# Side-chain recognition between a nanobody and a NIPSNAP domain-containing protein

The target is a NIPSNAP domain-containing protein: MPVIFEVLQYTLKKGTGHQFHSVMLNESIPLHVECGLKVVNFGNSLDNSDKYFLIRSFSDIGTMEQKLESFYASDKWRNGPRTAIVSMIEESHRVLLDEFNF

The starting nanobody, numbered sequentially along its chain: EVQLVESGGGVVQPGGSLRLSCAASGFTLRRAFMYWYRQAAGIERELIASINREGIPYYVDSVKGRFTISRDNSENTMYLQMNSLRAEDTGLYYCAALHFYTSKSGLLYLYWGQGTLVTVSS

Predicted structure:
């Protein structure tokens, strides 16, 4: 089965980009990895710190749905970084990709 | 092949100081996000400090002003200077590294040390 990539783009509240990155780096990403989620990369946009990306990978769409549902329902997420992260996101967009074709 | 080895723990009185070391092997510490966690008895492991790839530190409020995280890229070692220690600082201190696994996947992986015990008692 081919690997899939989930590319998330967040529009954050004005002026919160660096704070958002701090929560991602220190809380959310370590928790992702601890819980078995595969993170490819993350960070602020070079031309606007209030634009943010997160790229995750999964073996297939069914596994993605199952793992994301479990992760976001978990006590470690809900009692950890959720409140801060959700409060700073104004918009979220998702693109699902198979392996990159170049 | 990746290893993190903590040292420098011990017993100190309140108000004392300790310096913890985390020696890394199997990867270049400069390319990783590095963390110090601690675990008190009966409590889940908690983040206390981190240092990003640019060398910018982060501290939780309970240690800010008392603890200093640093790294020496030439020795591939991270440090935690702990001053003005308190009884509530007692616990097992872990270093951790978030680093891209060197396989073809390019995925982030979280590596843990074995921990070093810090006891603050009078």
């Amino acid at each position: 089965m081919p690997v899939i990539f989930e590319v998330l783009q967040y529009t954050l509240k004005k002026g919160t980009g660096h704070q958002f990155h701090s929560v991602m780096l220190n809380e959310s990403i370590p928790l992702h990895v601890e819980c078995g989620l595969k993170v490819v990369n993350f960070g602020n946009s070079l031309d606007n710190s209030d634009k943010y990306f997160l790229i995750r990978s999964f073996s297939d769409i069914g596994t993605m749905e199952q793992k994301l549902e479990s992760f976001y329902a978990s006590d470690k997420w809900r009692n950890g970084p959720r409140t801060a992260i959700v409060s700073m996101i104004e918009e979220s967009h998702r693109v699902l990709l198979d392996e990159f074709n170049f | 092949e990746v290893q993190l080895v903590e040292s420098g723990g011990g017993v100190v009185q309140p108000g004392g100081s300790l310096r913890l070391s985390c020696a890394a092997s199997g990867f270049t510490l400069r390319r990783a996000f590095m963390y110090w966690y601690r675990q008190a008895a009966g409590i889940e492991r908690e983040l206390i400090a981190s240092i990003n790839r640019e060398g910018i530190p982060y501290y939780v409020d309970s240690v800010k002003g008392r603890f200093t995280i640093s790294r020496d890229n030439s020795e591939n070692t991270m440090y935690l200077q702990m001053n003005s220690l308190r009884a509530e600082d007692t616990g097992l201190y872990y270093c951790a590294a978030l680093h891209f696994y060197t396989s073809k996947s390019g995925l982030l992986y979280l590596y843990w040390g074995q921990g070093t015990l810090v006891t603050v008692s009078s």

All structures and outcomes here are computed predictions, not experimental measurements.

## 1. Phe33Asn, Thr102Leu, Leu108Val, Tyr109Glu

With Phe33Asn, Thr102Leu, Leu108Val and Tyr109Glu, the nanobody is predicted to bind far better, and this variant becomes the running best. In CDR1, Asn33 keeps contact with target Leu25 but gives up Phe42. In CDR3, Val108 preserves the backbone hydrogen bond to target Val39 and the packing against Val39 and Phe42, while Leu102 and Glu109 make no lasting contact.

Elsewhere, framework Glu44 gains a salt bridge to target Lys76, and binder Tyr35 and Leu110 settle against target Leu25 and Pro30, respectively. These additions may explain the gain, but no single replacement can be credited.

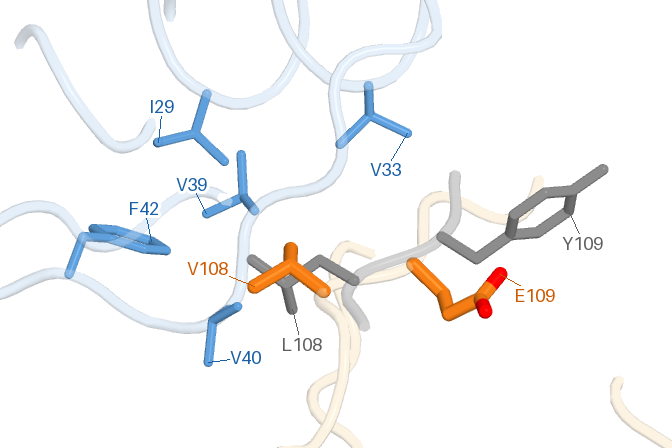
Leu108Val and Tyr109Glu near target Val33, Val39 and Phe42, with old side chains gray, new ones orange and target residues blue. Here and below, any dashes link polar atoms that lie close in one sampled model; the text goes by what most predictions agree on, which may be fewer bonds.

## 2. Lys104Arg

Lys104Arg leaves predicted binding about the same and is not kept. Neither positively charged side chain engages the target steadily from this CDR3 position.

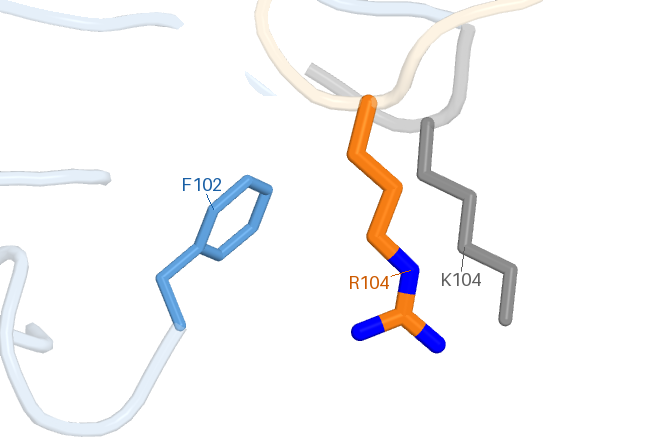
Lys104Arg with target Phe102.

## 3. Asn33Asp, Ser50Thr, Asn52Leu, Tyr58Trp

Together, Asn33Asp, Ser50Thr, Asn52Leu and Tyr58Trp are predicted to weaken binding greatly. In the running best, Asn33 meets target Leu25, while CDR2 holds target Asn26 through a Ser50 hydrogen bond and Tyr58 packing. The variant cannot be placed reliably, perhaps because added charge and bulk fit this helix poorly.

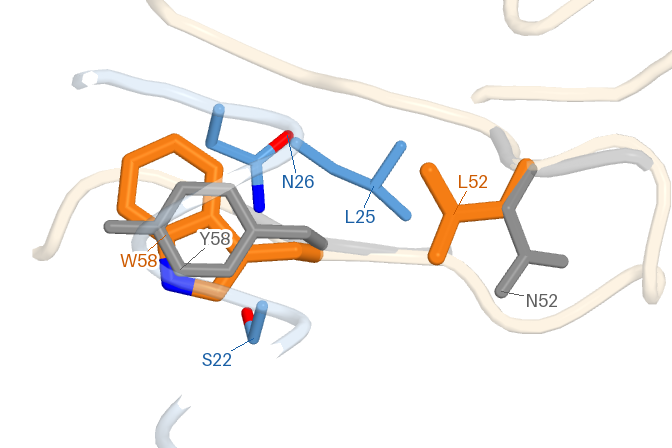
Tyr58Trp and Asn52Leu, overlaid on the earlier pose, near target Ser22, Leu25 and Asn26.

## 4. Leu110Phe

Leu110Phe alone makes predicted binding far weaker. The CDR3 leucine rests against target Pro30, Val33 and Glu34, whereas phenylalanine yields no dependable binding geometry. Both are hydrophobic, so the likely problem is the shape of the broad, rigid ring.

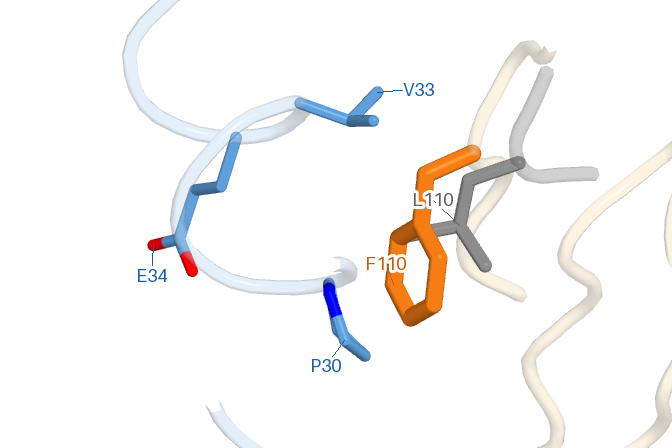
Leu110Phe beside target Pro30, Val33 and Glu34.

## 5. Tyr35His, Ser50Gln, Val108Phe, Leu110Phe

A variant carrying Tyr35His, Ser50Gln, Val108Phe and Leu110Phe is predicted to bind far worse. Its placement is uncertain. It replaces the side chains that hydrogen-bond to the target's Leu25 backbone and Asn26, although Leu110Phe could account for the loss by itself.

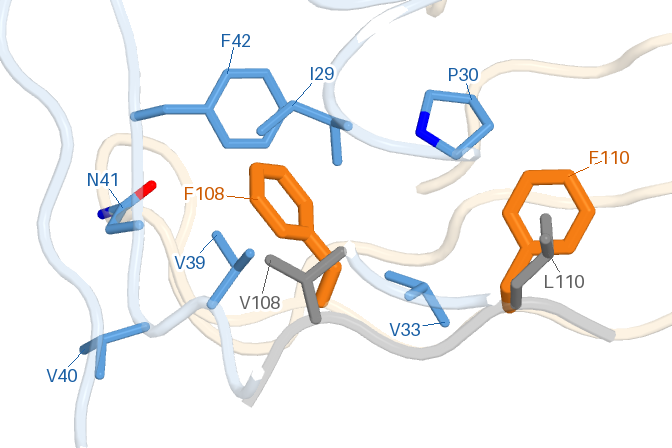
Val108Phe and Leu110Phe, overlaid on the earlier pose, near target Pro30, Val39 and Phe42.

## 6. Phe100Arg

Phe100Arg is predicted to strengthen binding and joins the running best. The CDR3 phenylalanine lies against target Phe42; arginine instead contacts Asn41 and hydrogen-bonds to the Val40 backbone. A long side chain tipped with hydrogen-bond donors appears to suit this strand better than a nonpolar ring.

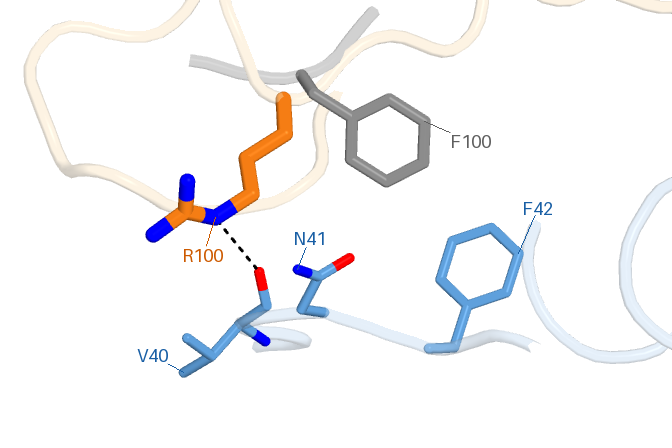
Phe100Arg beside target Val40, Asn41 and Phe42.

## 7. Ser50Thr, Leu98Phe, Gly106Ile, Leu107Phe

Predicted binding is far weaker with Ser50Thr, Leu98Phe, Gly106Ile and Leu107Phe. Thr50 still bonds to target Asn26, Phe98 trades target Ile29 for Leu25 and Phe42, and Ile106 and Phe107 reach target Phe5 and Ser57, respectively.

Despite new hydrogen bonds to target Glu27 and Lys76, binder Arg100 loses its bond to target Val40, and framework Leu47 leaves target Asn26. The bulkier residues may shift the nanobody away from its more useful contacts.

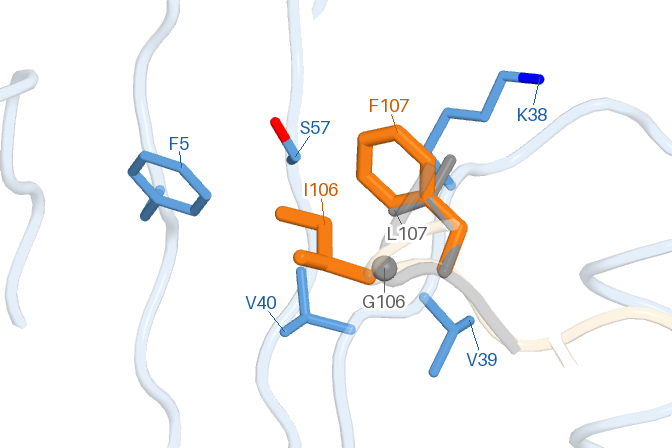
Leu107Phe and Gly106Ile near target Phe5, Lys38, Val40 and Ser57.

## 8. Tyr35His, Arg100Lys, Gly106Ala, Leu110Lys

Combining Tyr35His, Arg100Lys, Gly106Ala and Leu110Lys is predicted to weaken binding sharply. No reliable complex emerges. Histidine and lysine may fail to reproduce the bonds from Tyr35 and Arg100 to the target backbone, and Lys110 brings charge where leucine meets nonpolar target Val33.

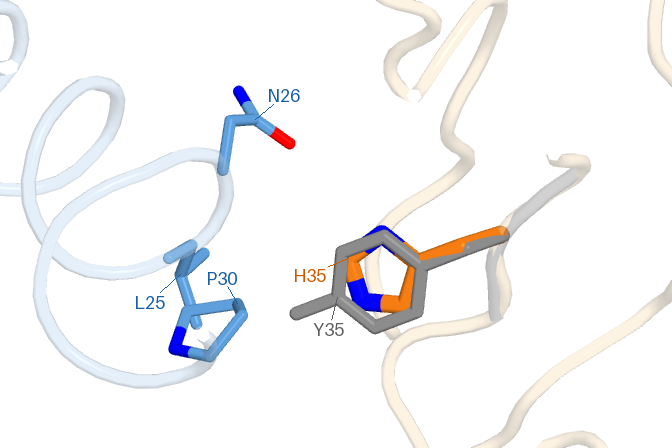
Tyr35His, overlaid on the earlier pose, near target Leu25, Asn26 and Pro30.

## 9. Asn33Val, Asn52Ile, Leu107Trp, Val108Met

With Asn33Val, Asn52Ile, Leu107Trp and Val108Met, the nanobody is predicted to bind worse. Met108 keeps the backbone bond and adds target Asn41, but Trp107 loses target Val40. Binder residues 33 and 35 no longer pack against target Leu25, which residue 52 still only grazes. Looser packing on both helix and strand plausibly outweighs the added contact.

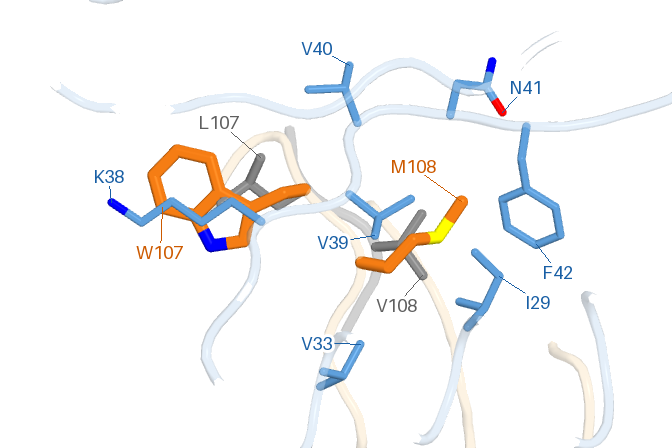
Val108Met and Leu107Trp along target Lys38 to Phe42.

## 10. Tyr35Val, Leu98Ile, Leu107Ile, Val108Phe

Tyr35Val, Leu98Ile, Leu107Ile and Val108Phe give far weaker predicted binding. The orientation is unresolved, so explanations are tentative. Valine lacks the Tyr35 hydroxyl, and isoleucine, branching nearer the backbone than leucine, may disturb packing against target Ile29, Lys38 and Val40.

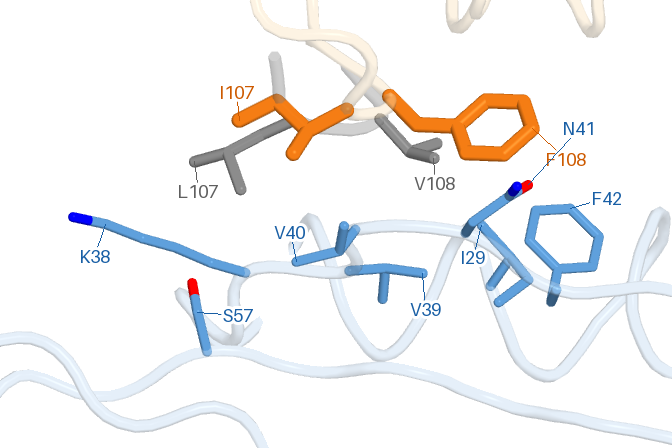
Val108Phe and Leu107Ile near target Ile29, Lys38, Val40 and Phe42.

## 11. Asn33Leu, Ser50Gln, Arg100Asn, Val108Tyr

The variant with Asn33Leu, Ser50Gln, Arg100Asn and Val108Tyr is predicted to bind far worse. Leu33 and Tyr108 preserve their predecessors' contacts, but Gln50 and Asn100 lose the hydrogen bonds to target Asn26 and Val40. The salt bridge to target Lys76 also disappears, suggesting that packing cannot stand in for these polar links.

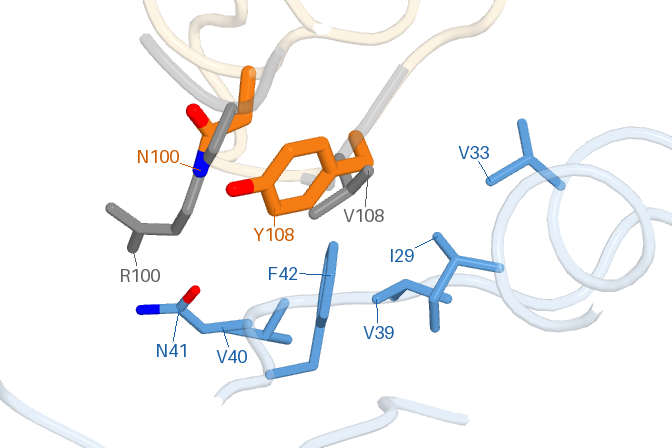
Val108Tyr and Arg100Asn along target Val39 to Phe42.

## 12. Tyr35Gly, Gly106Lys, Val108Asp, Leu110Tyr

Predicted binding is much weaker after Tyr35Gly, Gly106Lys, Val108Asp and Leu110Tyr. The variant finds no convincing position on the target. Possible causes include removing the tyrosine that grips target Leu25, putting a carboxylate against nonpolar target Val39 and Phe42, and again placing a ring at binder position 110.

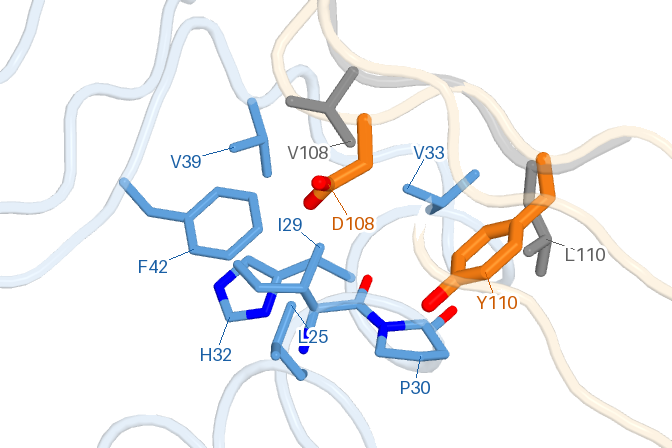
Val108Asp and Leu110Tyr, overlaid on the earlier pose, near target Val33, Val39 and Phe42.

## 13. Asn52Asp, Lys104Arg, Leu107Tyr, Leu110Met

Together, Asn52Asp, Lys104Arg, Leu107Tyr and Leu110Met are predicted to strengthen binding, and all enter the running best. Tyr107 keeps target Lys38 and Val40, extends its packing to Val39 and Ser57, and hydrogen-bonds to Ser57. Flexible Met110 rests on target Pro30 instead of Val33.

Asp52 only brushes target Leu25, and Arg104, neutral when tried alone, still has no steady partner. Tyrosine's combination of ring and hydroxyl is a plausible source of the gain, although no variant isolates it.

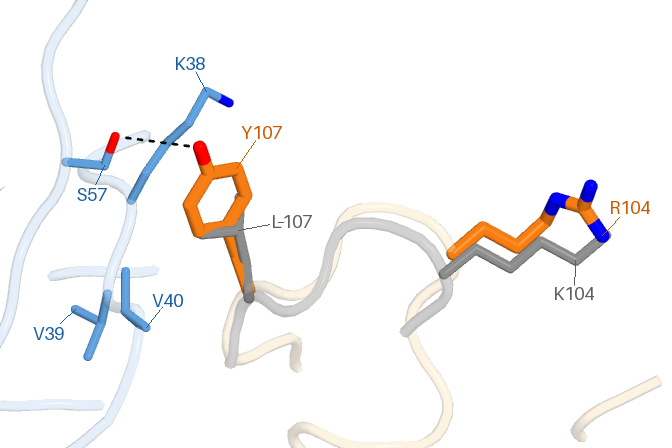
Leu107Tyr and Lys104Arg with target Lys38, Val39, Val40 and Ser57.

## 14. Tyr35Asn, Leu98Tyr, Gly106Ala, Val108Ile

With Tyr35Asn, Leu98Tyr, Gly106Ala and Val108Ile, predicted binding is far weaker. Ala106 and Ile108 change little locally, while Asn35 disengages and Tyr98 takes over the bond to the target's Leu25 backbone. That exchange apparently does not compensate, perhaps because binder Tyr107 also loses its bond to target Ser57 and its packing against Val39 and Val40.

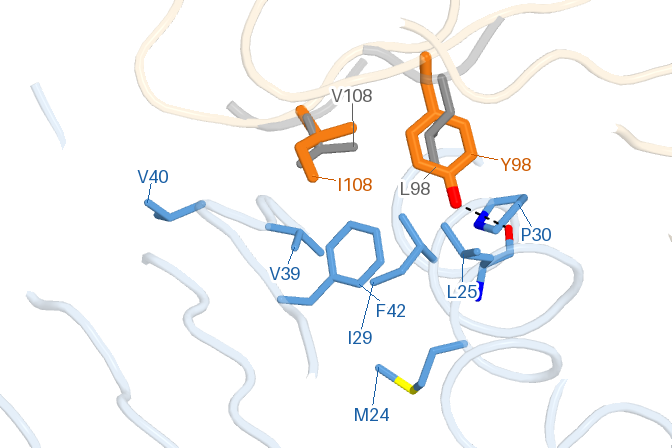
Val108Ile and Leu98Tyr near target Leu25, Ile29, Val39 and Phe42.

## 15. Tyr101Val

Tyr101Val is predicted to bind about as well as the running best, which stays unchanged. Neither side chain makes a persistent target contact from this CDR3 position.

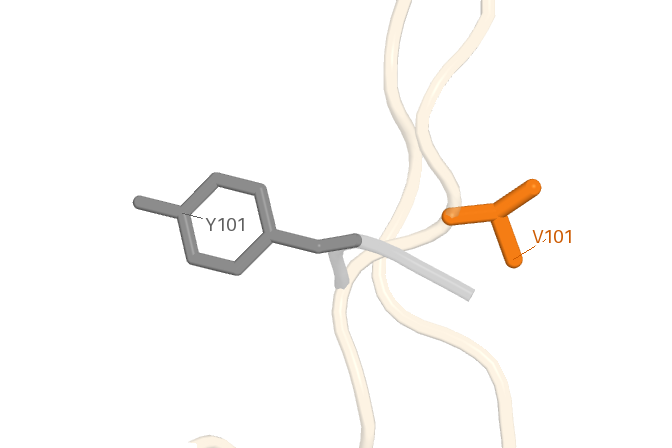
Tyr101Val, with no target residue near enough to draw.

## 16. Tyr35His, Tyr58Arg, Tyr107Arg, Val108Ile

Tyr35His, Tyr58Arg, Tyr107Arg and Val108Ile are predicted to weaken binding severely. The replaced tyrosines contact target Leu25, Asn26 and the Lys38 to Val40 stretch, respectively. Losing their rings and hydroxyls may loosen both sides of the site, but the modelled complex is too uncertain to show how.

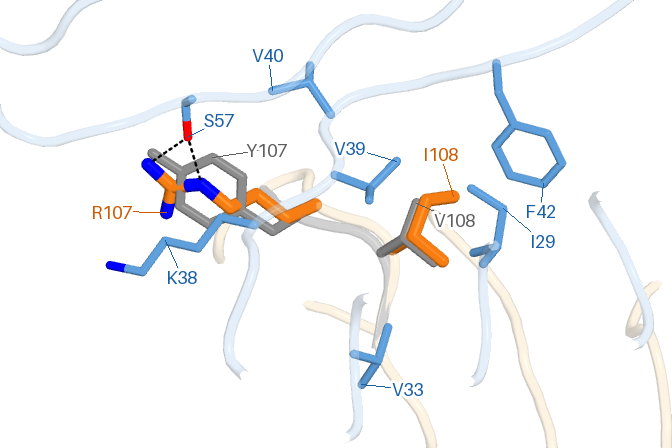
Val108Ile and Tyr107Arg near target Lys38, Val39, Val40 and Ser57.

## 17. Asn33Thr, Tyr35Trp, Arg100Met, Met110Phe

A nanobody bearing Asn33Thr, Tyr35Trp, Arg100Met and Met110Phe is predicted to bind far worse. Its contacts cannot be assigned with confidence. Trp35 lacks tyrosine's hydroxyl, Met100 cannot donate arginine's bond to target Val40, and Phe110 is already unfavorable alone, so each may contribute.

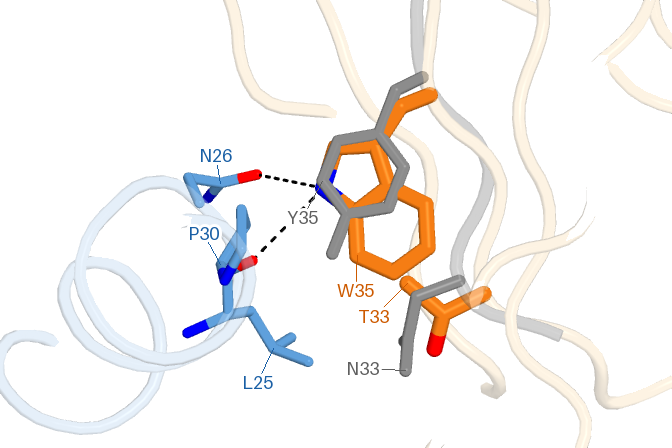
Tyr35Trp and Asn33Thr near target Leu25, Asn26 and Pro30.

## 18. Tyr35Glu, Tyr58Trp, Arg100Ser, Val108Thr

Tyr35Glu, Tyr58Trp, Arg100Ser and Val108Thr make predicted binding much weaker. No trustworthy arrangement results. Glutamate and the short serine probably cannot maintain the bonds to the target's Leu25 and Val40 backbone, while Thr108 adds polarity beside target Val39 and Phe42.

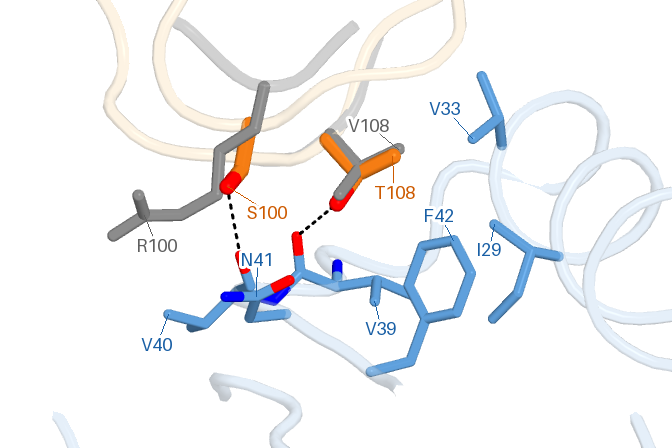
Val108Thr and Arg100Ser along target Val39 to Phe42.

## What the target asks of a binder

The best design overall is variant 13, which also carries the replacements from variants 1 and 6. It is predicted to bind far better than the starting nanobody, with a confidently modelled interface.

Its sequence is: EVQLVESGGGVVQPGGSLRLSCAASGFTLRRANMYWYRQAAGIERELIASIDREGIPYYVDSVKGRFTISRDNSENTMYLQMNSLRAEDTGLYYCAALHRYLSRSGYVEMYWGQGTLVTVSS

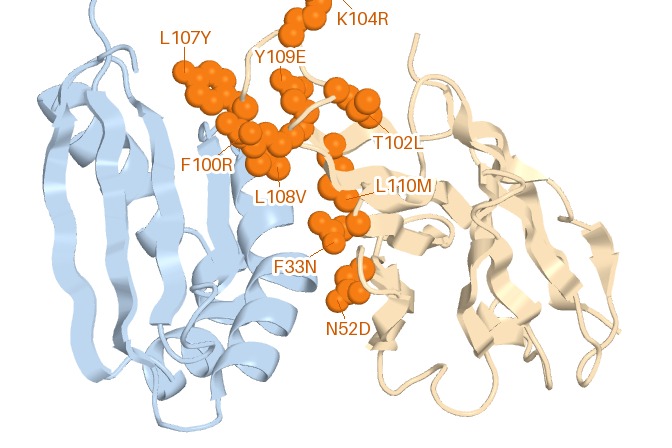
The final complex, with the target pale blue, the binder pale orange and side chains that differ from the start as orange spheres.

Along the target's helical surface, the predictions favor binder Tyr35 bonding to the Leu25 backbone, a small hydroxyl side chain at position 50 bonding to target Asn26, and binder Leu47 and Tyr58 packed around that asparagine. Binder Asn33 meets target Leu25, Leu98 covers target Ile29, and leucine or methionine at 110 fits near target Pro30 and Val33. Framework Glu44 supplies a countercharge for target Lys76.

Along the target's loop and strand, they favor binder Arg100 bonding to the Val40 backbone, Tyr107 reaching target Ser57, and a nonpolar residue such as valine at 108, whose backbone pairs with target Val39. Binder positions 101 and 104 tolerate the replacements tried.

The predictions most directly disfavor phenylalanine at 110. Every variant replacing Tyr35, Ser50 or Leu98 also fares far worse, though always alongside other replacements. Added bulk appears to be a poor trade whenever it costs the established hydrogen bonds.